A phenylalanine set among helices is the most distinctive residue of this site on a carboxymuconolactone decarboxylase-like domain-containing protein from Bacillaceae. A 71-residue minibinder faces it with its second and third helices.

Target sequence: MKEAKDQGWALVAKLMKEEENLAVESGENGYTGLNGKFLTLLSIAVFVTNGDERALRQQFEAALLSGISVQEMMEAIQHCALLNGFPPSLKAMSLLKEVVDDQ

Starting binder: MKLEEIVKKEIRKNVKNPRFKRMALKMLSVLKENVEKSDLSEEEKEILFEEGVKMLKEFVKIYQEIEELIQ

Predicted structure:
Amino acid sequence: MKEAKDQGWALVAKLMKEEENLAVESGENGYTGLNGKFLTLLSIAVFVTNGDERALRQQFEAALLSGISVQEMMEAIQHCALLNGFPPSLKAMSLLKEVVDDQ
Amino acid sequence: MKLEEIVKKEIRKNVKNPRFKRMALKMLSVLKENVEKSDLSEEEKEILFEEGVKMLKEFVKIYQEIEELIQ
Repeated sequence: MKEAKDQGWALVAKLMKEEENLAVESGENGYTGLNGKFLTLLSIAVFVTNGDERALRQQFEAALLSGISVQEMMEAIQHCALLNGFPPSLKAMSLLKEVVDDQ
Repeated sequence: MKLEEIVKKEIRKNVKNPRFKRMALKMLSVLKENVEKSDLSEEEKEILFEEGVKMLKEFVKIYQEIEELIQ
């Protein structure tokens, strides 16, 4: 029972990760109204909100490689600050600065 | 002078980007509203607002630092 549940959860996580990779590589995501840029900014907002710093840093780096501007990412973080308050958004801004500094 | 009014004047004077200035003033307004709506004593509200202002100032500082890096 527990082992089957863990295997099912692991499969769901693997499928979600594979879907994300395909969307980034192809620019196709299977949605009718969402494009890769919008999904990237949405993912940034999710990672800001849940405090996933490793995923957030990776997403910033991927966004720059795909041509999303630093300005657009700063605006997404600003919007998160309006909705979530300052602590997660301050951390996100600091991480973004680190990523930009490394370029 | 109230802390809110002092911070408003600082933002208007020191933030050059007009779009970010407008957003920073909005962020201050939302902070004030949320503190005022809280179920806290007036003394606790003052402390919470002061802490929020410190965080807003840091946000503005980092934002402008990034703007300088990407010029």

Every structure and outcome here reflects a computed view of the interface, not a laboratory measurement. Each mutant is made from the running best, initially the starting binder, and a change carries forward only where stated.

## Mutant 1: position 66

Q: Ile66, in the binder's third helix, rests against target Met74, Leu96 and Lys97. Is binding predicted to be better with serine in place of Ile66?

A: No, far worse. The serine cannot be placed with confidence, so its contacts are unknown. A small polar side chain probably leaves this hydrophobic patch uncovered.

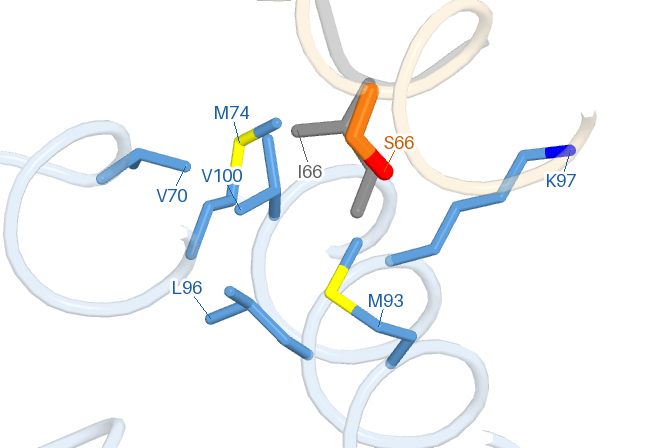
Serine (orange) in place of Ile66 (gray), with target residues including Met74, Leu96 and Lys97 in blue. These views use one predicted model apiece and draw its polar contacts as dashes; the text goes by what most predictions agree on, which may be fewer bonds.

## Mutant 2: position 65

Q: Binder Glu65, on the third helix, forms a salt bridge with target Lys97. Is tyrosine in place of Glu65 enhancing, neutral or detrimental for computed affinity?

A: Neutral. Tyrosine lies against Lys97 and hydrogen-bonds to target Asp101, which may offset the lost salt bridge.

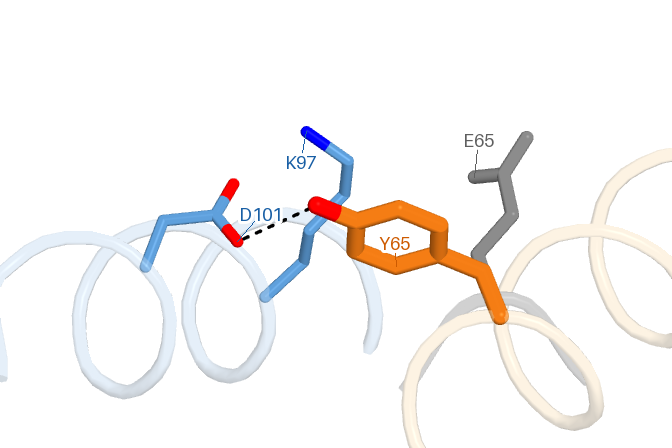
Tyrosine in place of Glu65, beside target Lys97 and Asp101.

## Mutant 3: position 59

Q: Phe59 reaches from the binder's third helix to target Ile77, Gln78, Phe86, Ser89, Leu90 and Met93. Would tyrosine in place of Phe59 hurt the modelled grip?

A: Yes, predicted binding weakens. Tyrosine hydrogen-bonds to the Gln78 backbone but loses Ile77 and Phe86. The pocket may lack room for the added hydroxyl.

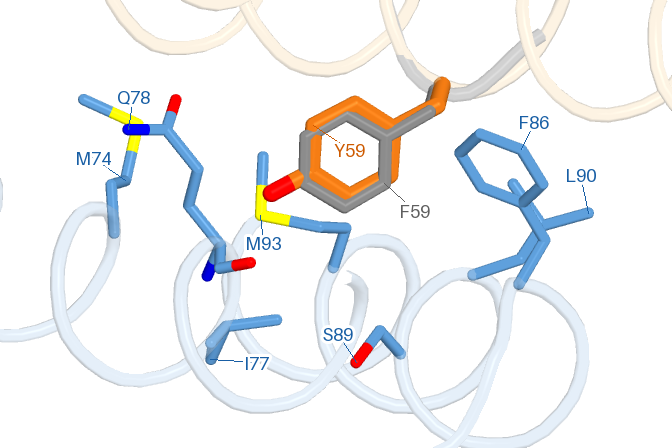
Tyrosine in place of Phe59, among target Ile77, Gln78, Phe86 and Met93.

## Mutant 4: position 65

Q: Aspartate in place of Glu65 shortens the binder side chain paired with target Lys97. Which is predicted to bind more tightly, this mutant or the running best?

A: Neither; they look equivalent. Aspartate touches Lys97 without the salt bridge, suggesting that the charge pair contributes little.

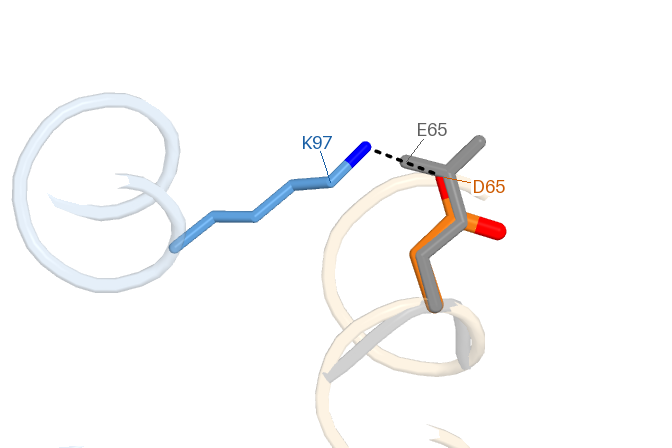
Aspartate in place of Glu65, beside target Lys97.

## Mutant 5: position 56

Q: Leu56, on the binder's third helix, touches target Phe86. Is the binder improved by phenylalanine in place of Leu56?

A: It appears not; predicted binding is about the same. The ring also meets Phe86, as binder Leu31 now does. Either hydrophobic side chain seems adequate here.

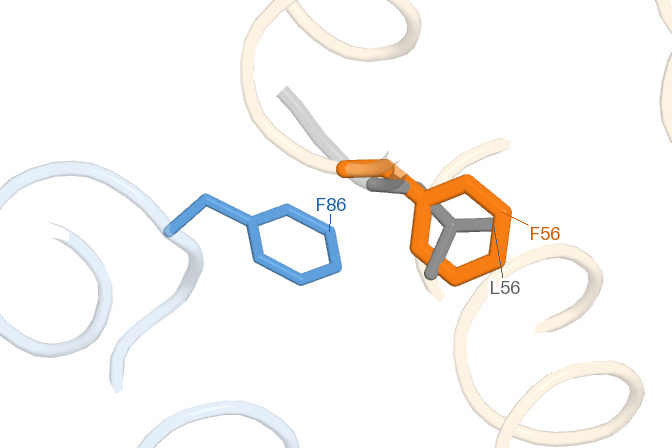
Phenylalanine in place of Leu56, beside target Phe86.

## Mutant 6: position 20

Q: Phe20, in the binder's second helix, leans on target Gln78. Is binding expected to be better with glutamine in place of Phe20?

A: No, about the same. Glutamine makes no lasting target contact, and binder Met27 loses target Leu82. The ring appears dispensable in this design.

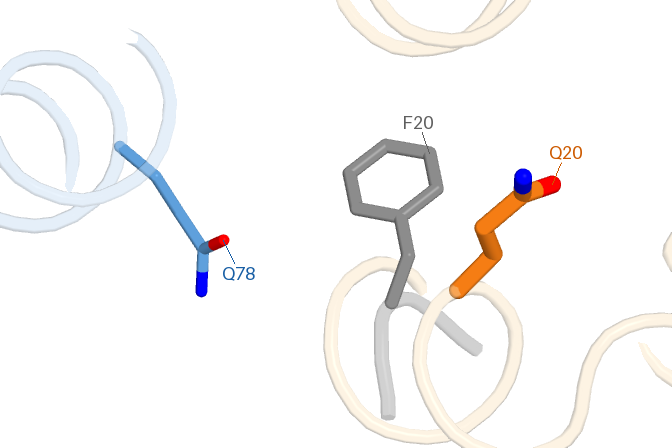
Glutamine in place of Phe20, shown with target Gln78.

## Mutant 7: position 62

Q: Binder Ile62, on the third helix, contacts target Met93 and Lys97. How does tryptophan in place of Ile62 affect predicted affinity?

A: It is detrimental. No reliable arrangement emerges for the tryptophan, whose double ring is probably too bulky to fit between the facing helices.

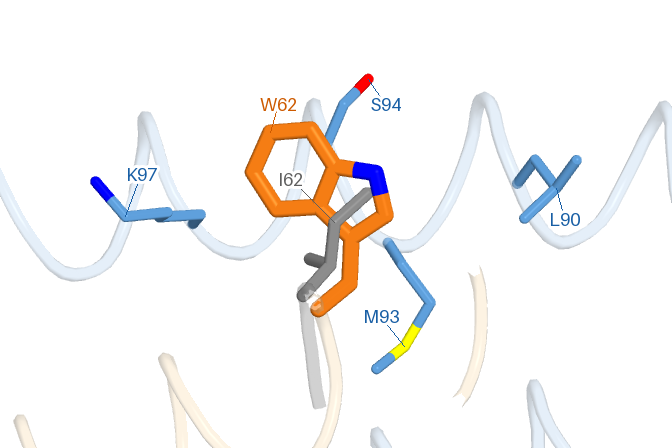
Tryptophan in place of Ile62, with target Leu90, Met93, Ser94 and Lys97.

## Mutant 8: position 59

Q: Binder Phe59 occupies the pocket around target Gln78, Phe86 and Met93. Would tryptophan in place of Phe59 loosen the computed hold?

A: Yes, binding is predicted to weaken. Tryptophan's placement is uncertain, but as with tyrosine, crowding is a plausible cause.

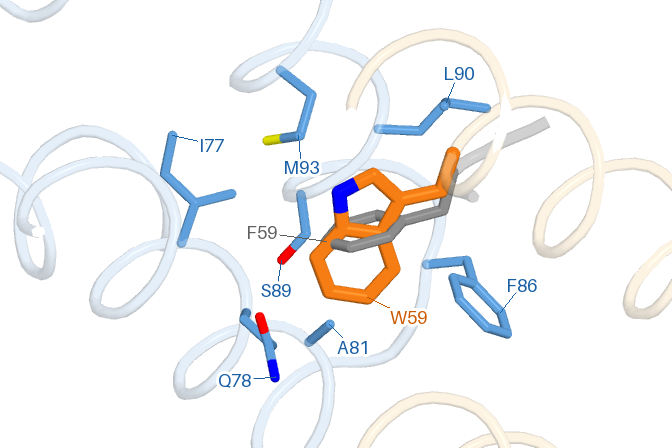
Tryptophan in place of Phe59, with target Gln78, Phe86, Leu90 and Met93.

## Mutant 9: position 63

Q: Tyr63, on the binder's third helix, touches target Met74 and Met93 and hydrogen-bonds to target Gln71. Does histidine in place of Tyr63 give tighter modelled binding than the running best?

A: It does, and the change carries forward. Histidine keeps both methionines and hydrogen-bonds to target Gln78 instead, while binder Lys26 gains target Leu82. The shorter ring may offer its polar atoms at a more suitable distance.

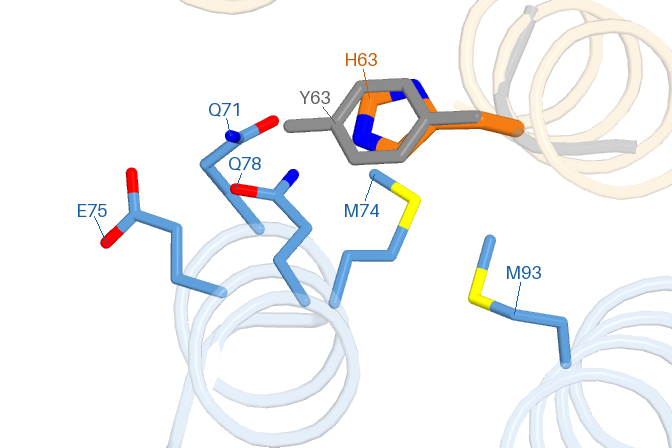
Histidine in place of Tyr63, among target Gln71, Met74, Gln78 and Met93.

## Mutant 10: position 63

Q: Binder His63 now hydrogen-bonds to target Gln78 beside Met74 and Met93. Does methionine in place of His63 improve the design?

A: It appears not; predicted binding worsens. Methionine touches the same residues without the hydrogen bond, suggesting that packing alone is not enough to match histidine.

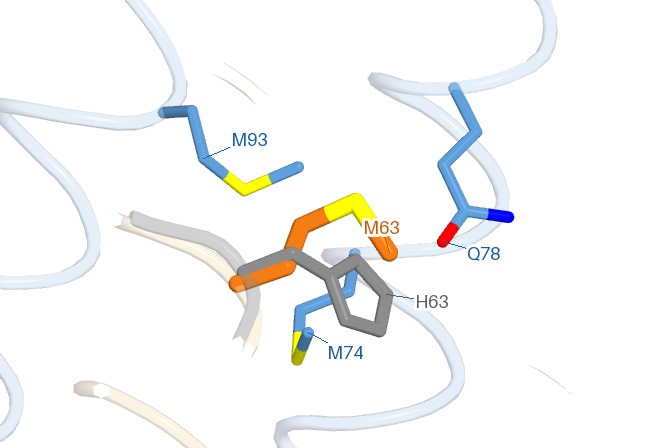
Methionine in place of His63, among target Met74, Gln78 and Met93.

## Mutant 11: position 55

Q: Met55, on the binder's third helix, covers target Phe86, Pro87 and Leu90. Is computed binding better with glutamine in place of Met55?

A: No, about the same. Glutamine keeps those contacts, so reach may matter more here than polarity.

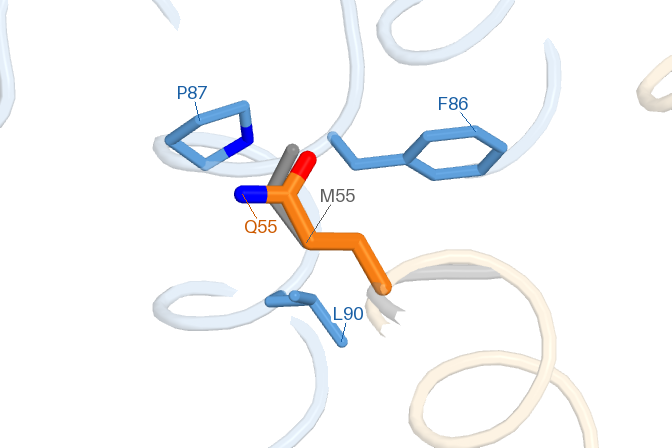
Glutamine in place of Met55, with the old binder laid onto the new pose, beside target Phe86, Pro87 and Leu90.

## Mutant 12: position 30

Q: Binder Val30, on the second helix, meets target Leu82. Is tryptophan in place of Val30 enhancing, neutral or detrimental for predicted affinity?

A: Strongly detrimental. Tryptophan retains Leu82 and also reaches target Gly85. The contacts do not explain the drop, though the large ring may fit awkwardly.

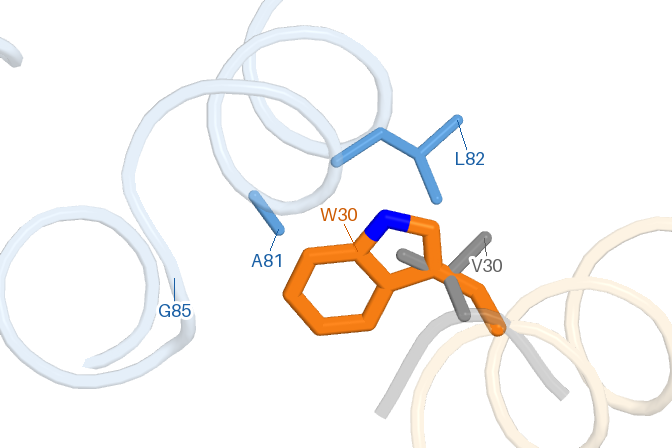
Tryptophan in place of Val30, with target Ala81, Leu82 and Gly85.

## Mutant 13: position 31

Q: Leu31, on the binder's second helix, has no consistent target contact. Would histidine in place of Leu31 hurt the modelled grip?

A: No, it is predicted to improve it, and the change joins His63 in the running best. Histidine meets target Phe86, which binder Phe59 lets go, while binder Met27 gains target Ala81. Contact between the rings may usefully extend the interface.

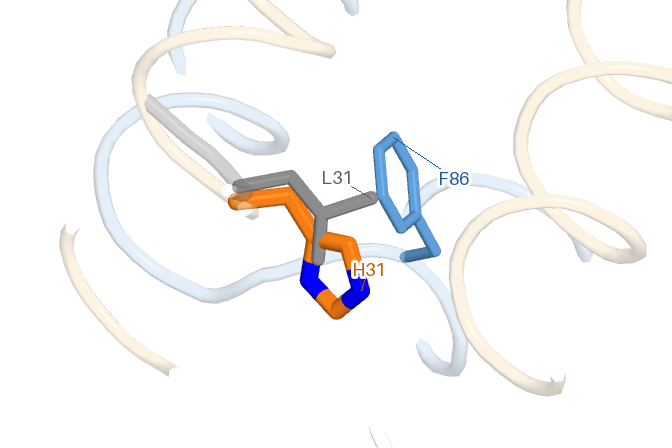
Histidine in place of Leu31, beside target Phe86.

## Mutant 14: position 20

Q: Binder Phe20 still rests on target Gln78. Which is expected to bind more tightly, the running best or a mutant with asparagine in place of Phe20?

A: The running best, by far. Asparagine finds no stable target partner, binder Met23 loses target Leu82, and binder Met27 loses target Gln78 and Ala81. Since glutamine was tolerated in an earlier design, losing the ring seems an incomplete explanation. Asparagine, a poorer helix former, may unsettle the second helix.

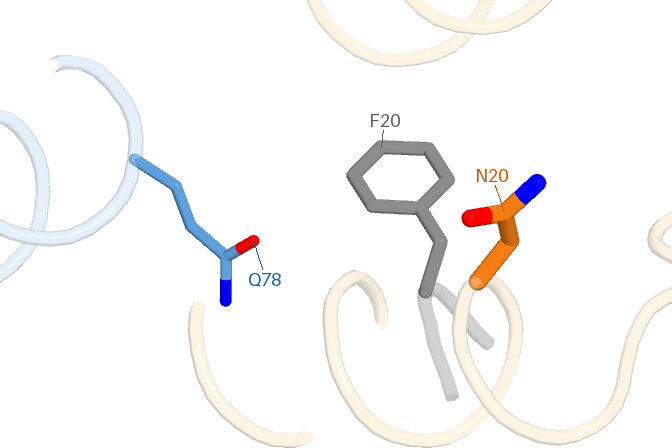
Asparagine in place of Phe20, shown with target Gln78.

## Mutant 15: position 26

Q: Lys26, on the binder's second helix, lies against target Leu82. Is the binder improved by arginine in place of Lys26?

A: It appears not; computed binding holds steady. Arginine keeps the contact, probably because both side chains offer leucine a hydrocarbon stem.

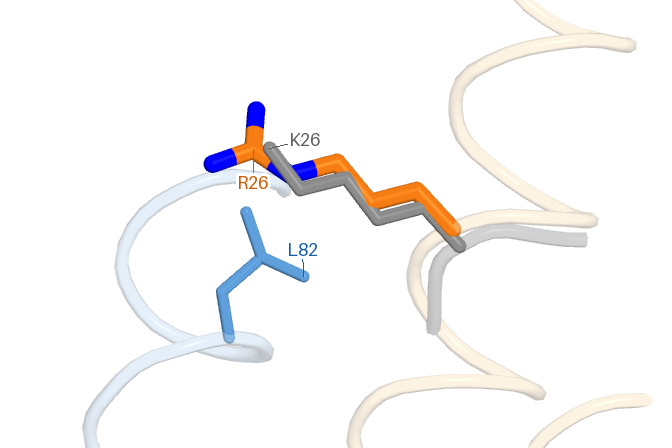
Arginine in place of Lys26, beside target Leu82.

## Mutant 16: position 23

Q: Binder Met23, on the second helix, spans target Gln78 and Leu82. Is predicted binding better with leucine in place of Met23?

A: No, far worse. Leucine keeps both partners, but binder Phe20 loses Gln78 and binder Met27 loses Leu82. Its branched shape may displace neighbours that flexible methionine accommodates.

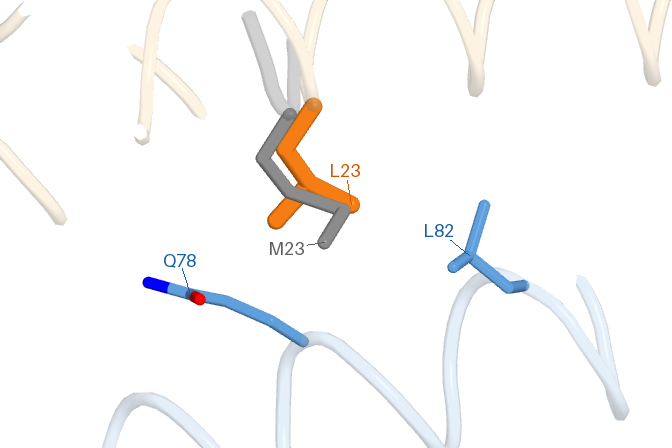
Leucine in place of Met23, beside target Gln78 and Leu82.

## Mutant 17: position 59

Q: Binder Phe59 now contacts target Ile77, Gln78, Ser89, Leu90 and Met93. What effect does isoleucine in place of Phe59 have on computed affinity?

A: It is strongly enhancing, and the change is kept. Isoleucine touches only target Phe86 and Leu90, so a wider set of contacts cannot be the reason. Since both larger rings fare worse than phenylalanine, a compact side chain may let the helices settle together with less strain.

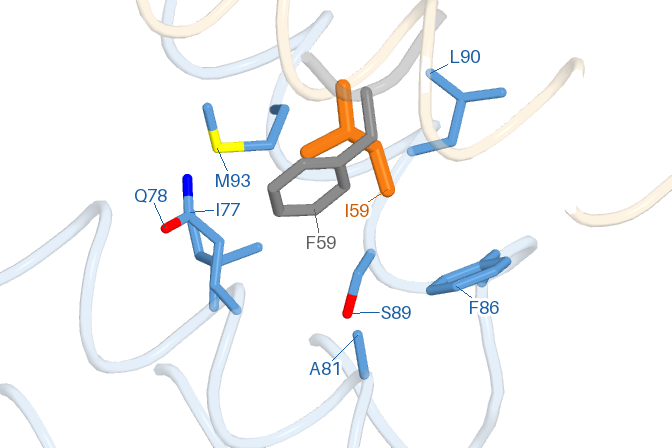
Isoleucine in place of Phe59, with target Gln78, Phe86, Leu90 and Met93.

## What the target wants

The overall best is mutant 17, which carries His31, Ile59 and His63 and is predicted to bind far better than the start, with a confidently modelled interface.

Final binder: MKLEEIVKKEIRKNVKNPRFKRMALKMLSVHKENVEKSDLSEEEKEILFEEGVKMLKEIVKIHQEIEELIQ

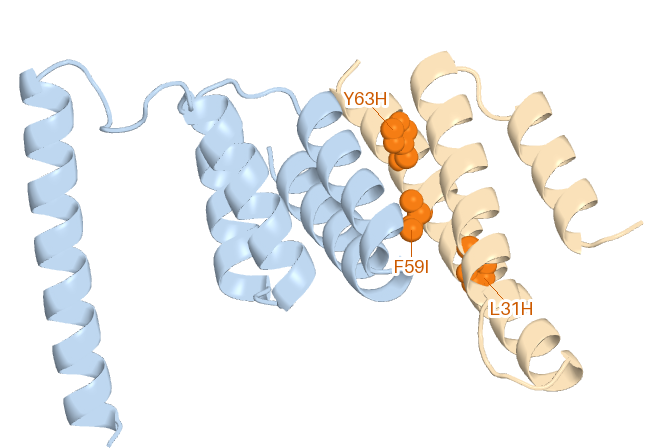
The final complex, with the target pale blue, the binder pale orange and the side chains that differ from the start as orange spheres.

On the binder's third helix, the predictions favor compact hydrophobic side chains: Ile59 against target Phe86 and Leu90, Ile62 against target Met93, and Ile66 against target Met74 and Leu96. At binder position 63 they favor histidine, which combines packing with a hydrogen bond to target Gln78.

On the second helix, they favor flexible Met23 and small Val30 against target Leu82, and His31 against target Phe86. Binder positions 26, 55, 56 and 65 tolerate the alternatives tried, and the salt bridge to target Lys97 appears optional.

The predictions disfavor aromatic rings at binder position 59, tryptophan at 30 or 62, serine at 66, methionine at 63, leucine at 23 and asparagine at 20. Overall, they favor a side chain that fits its space over one that merely touches more of the target.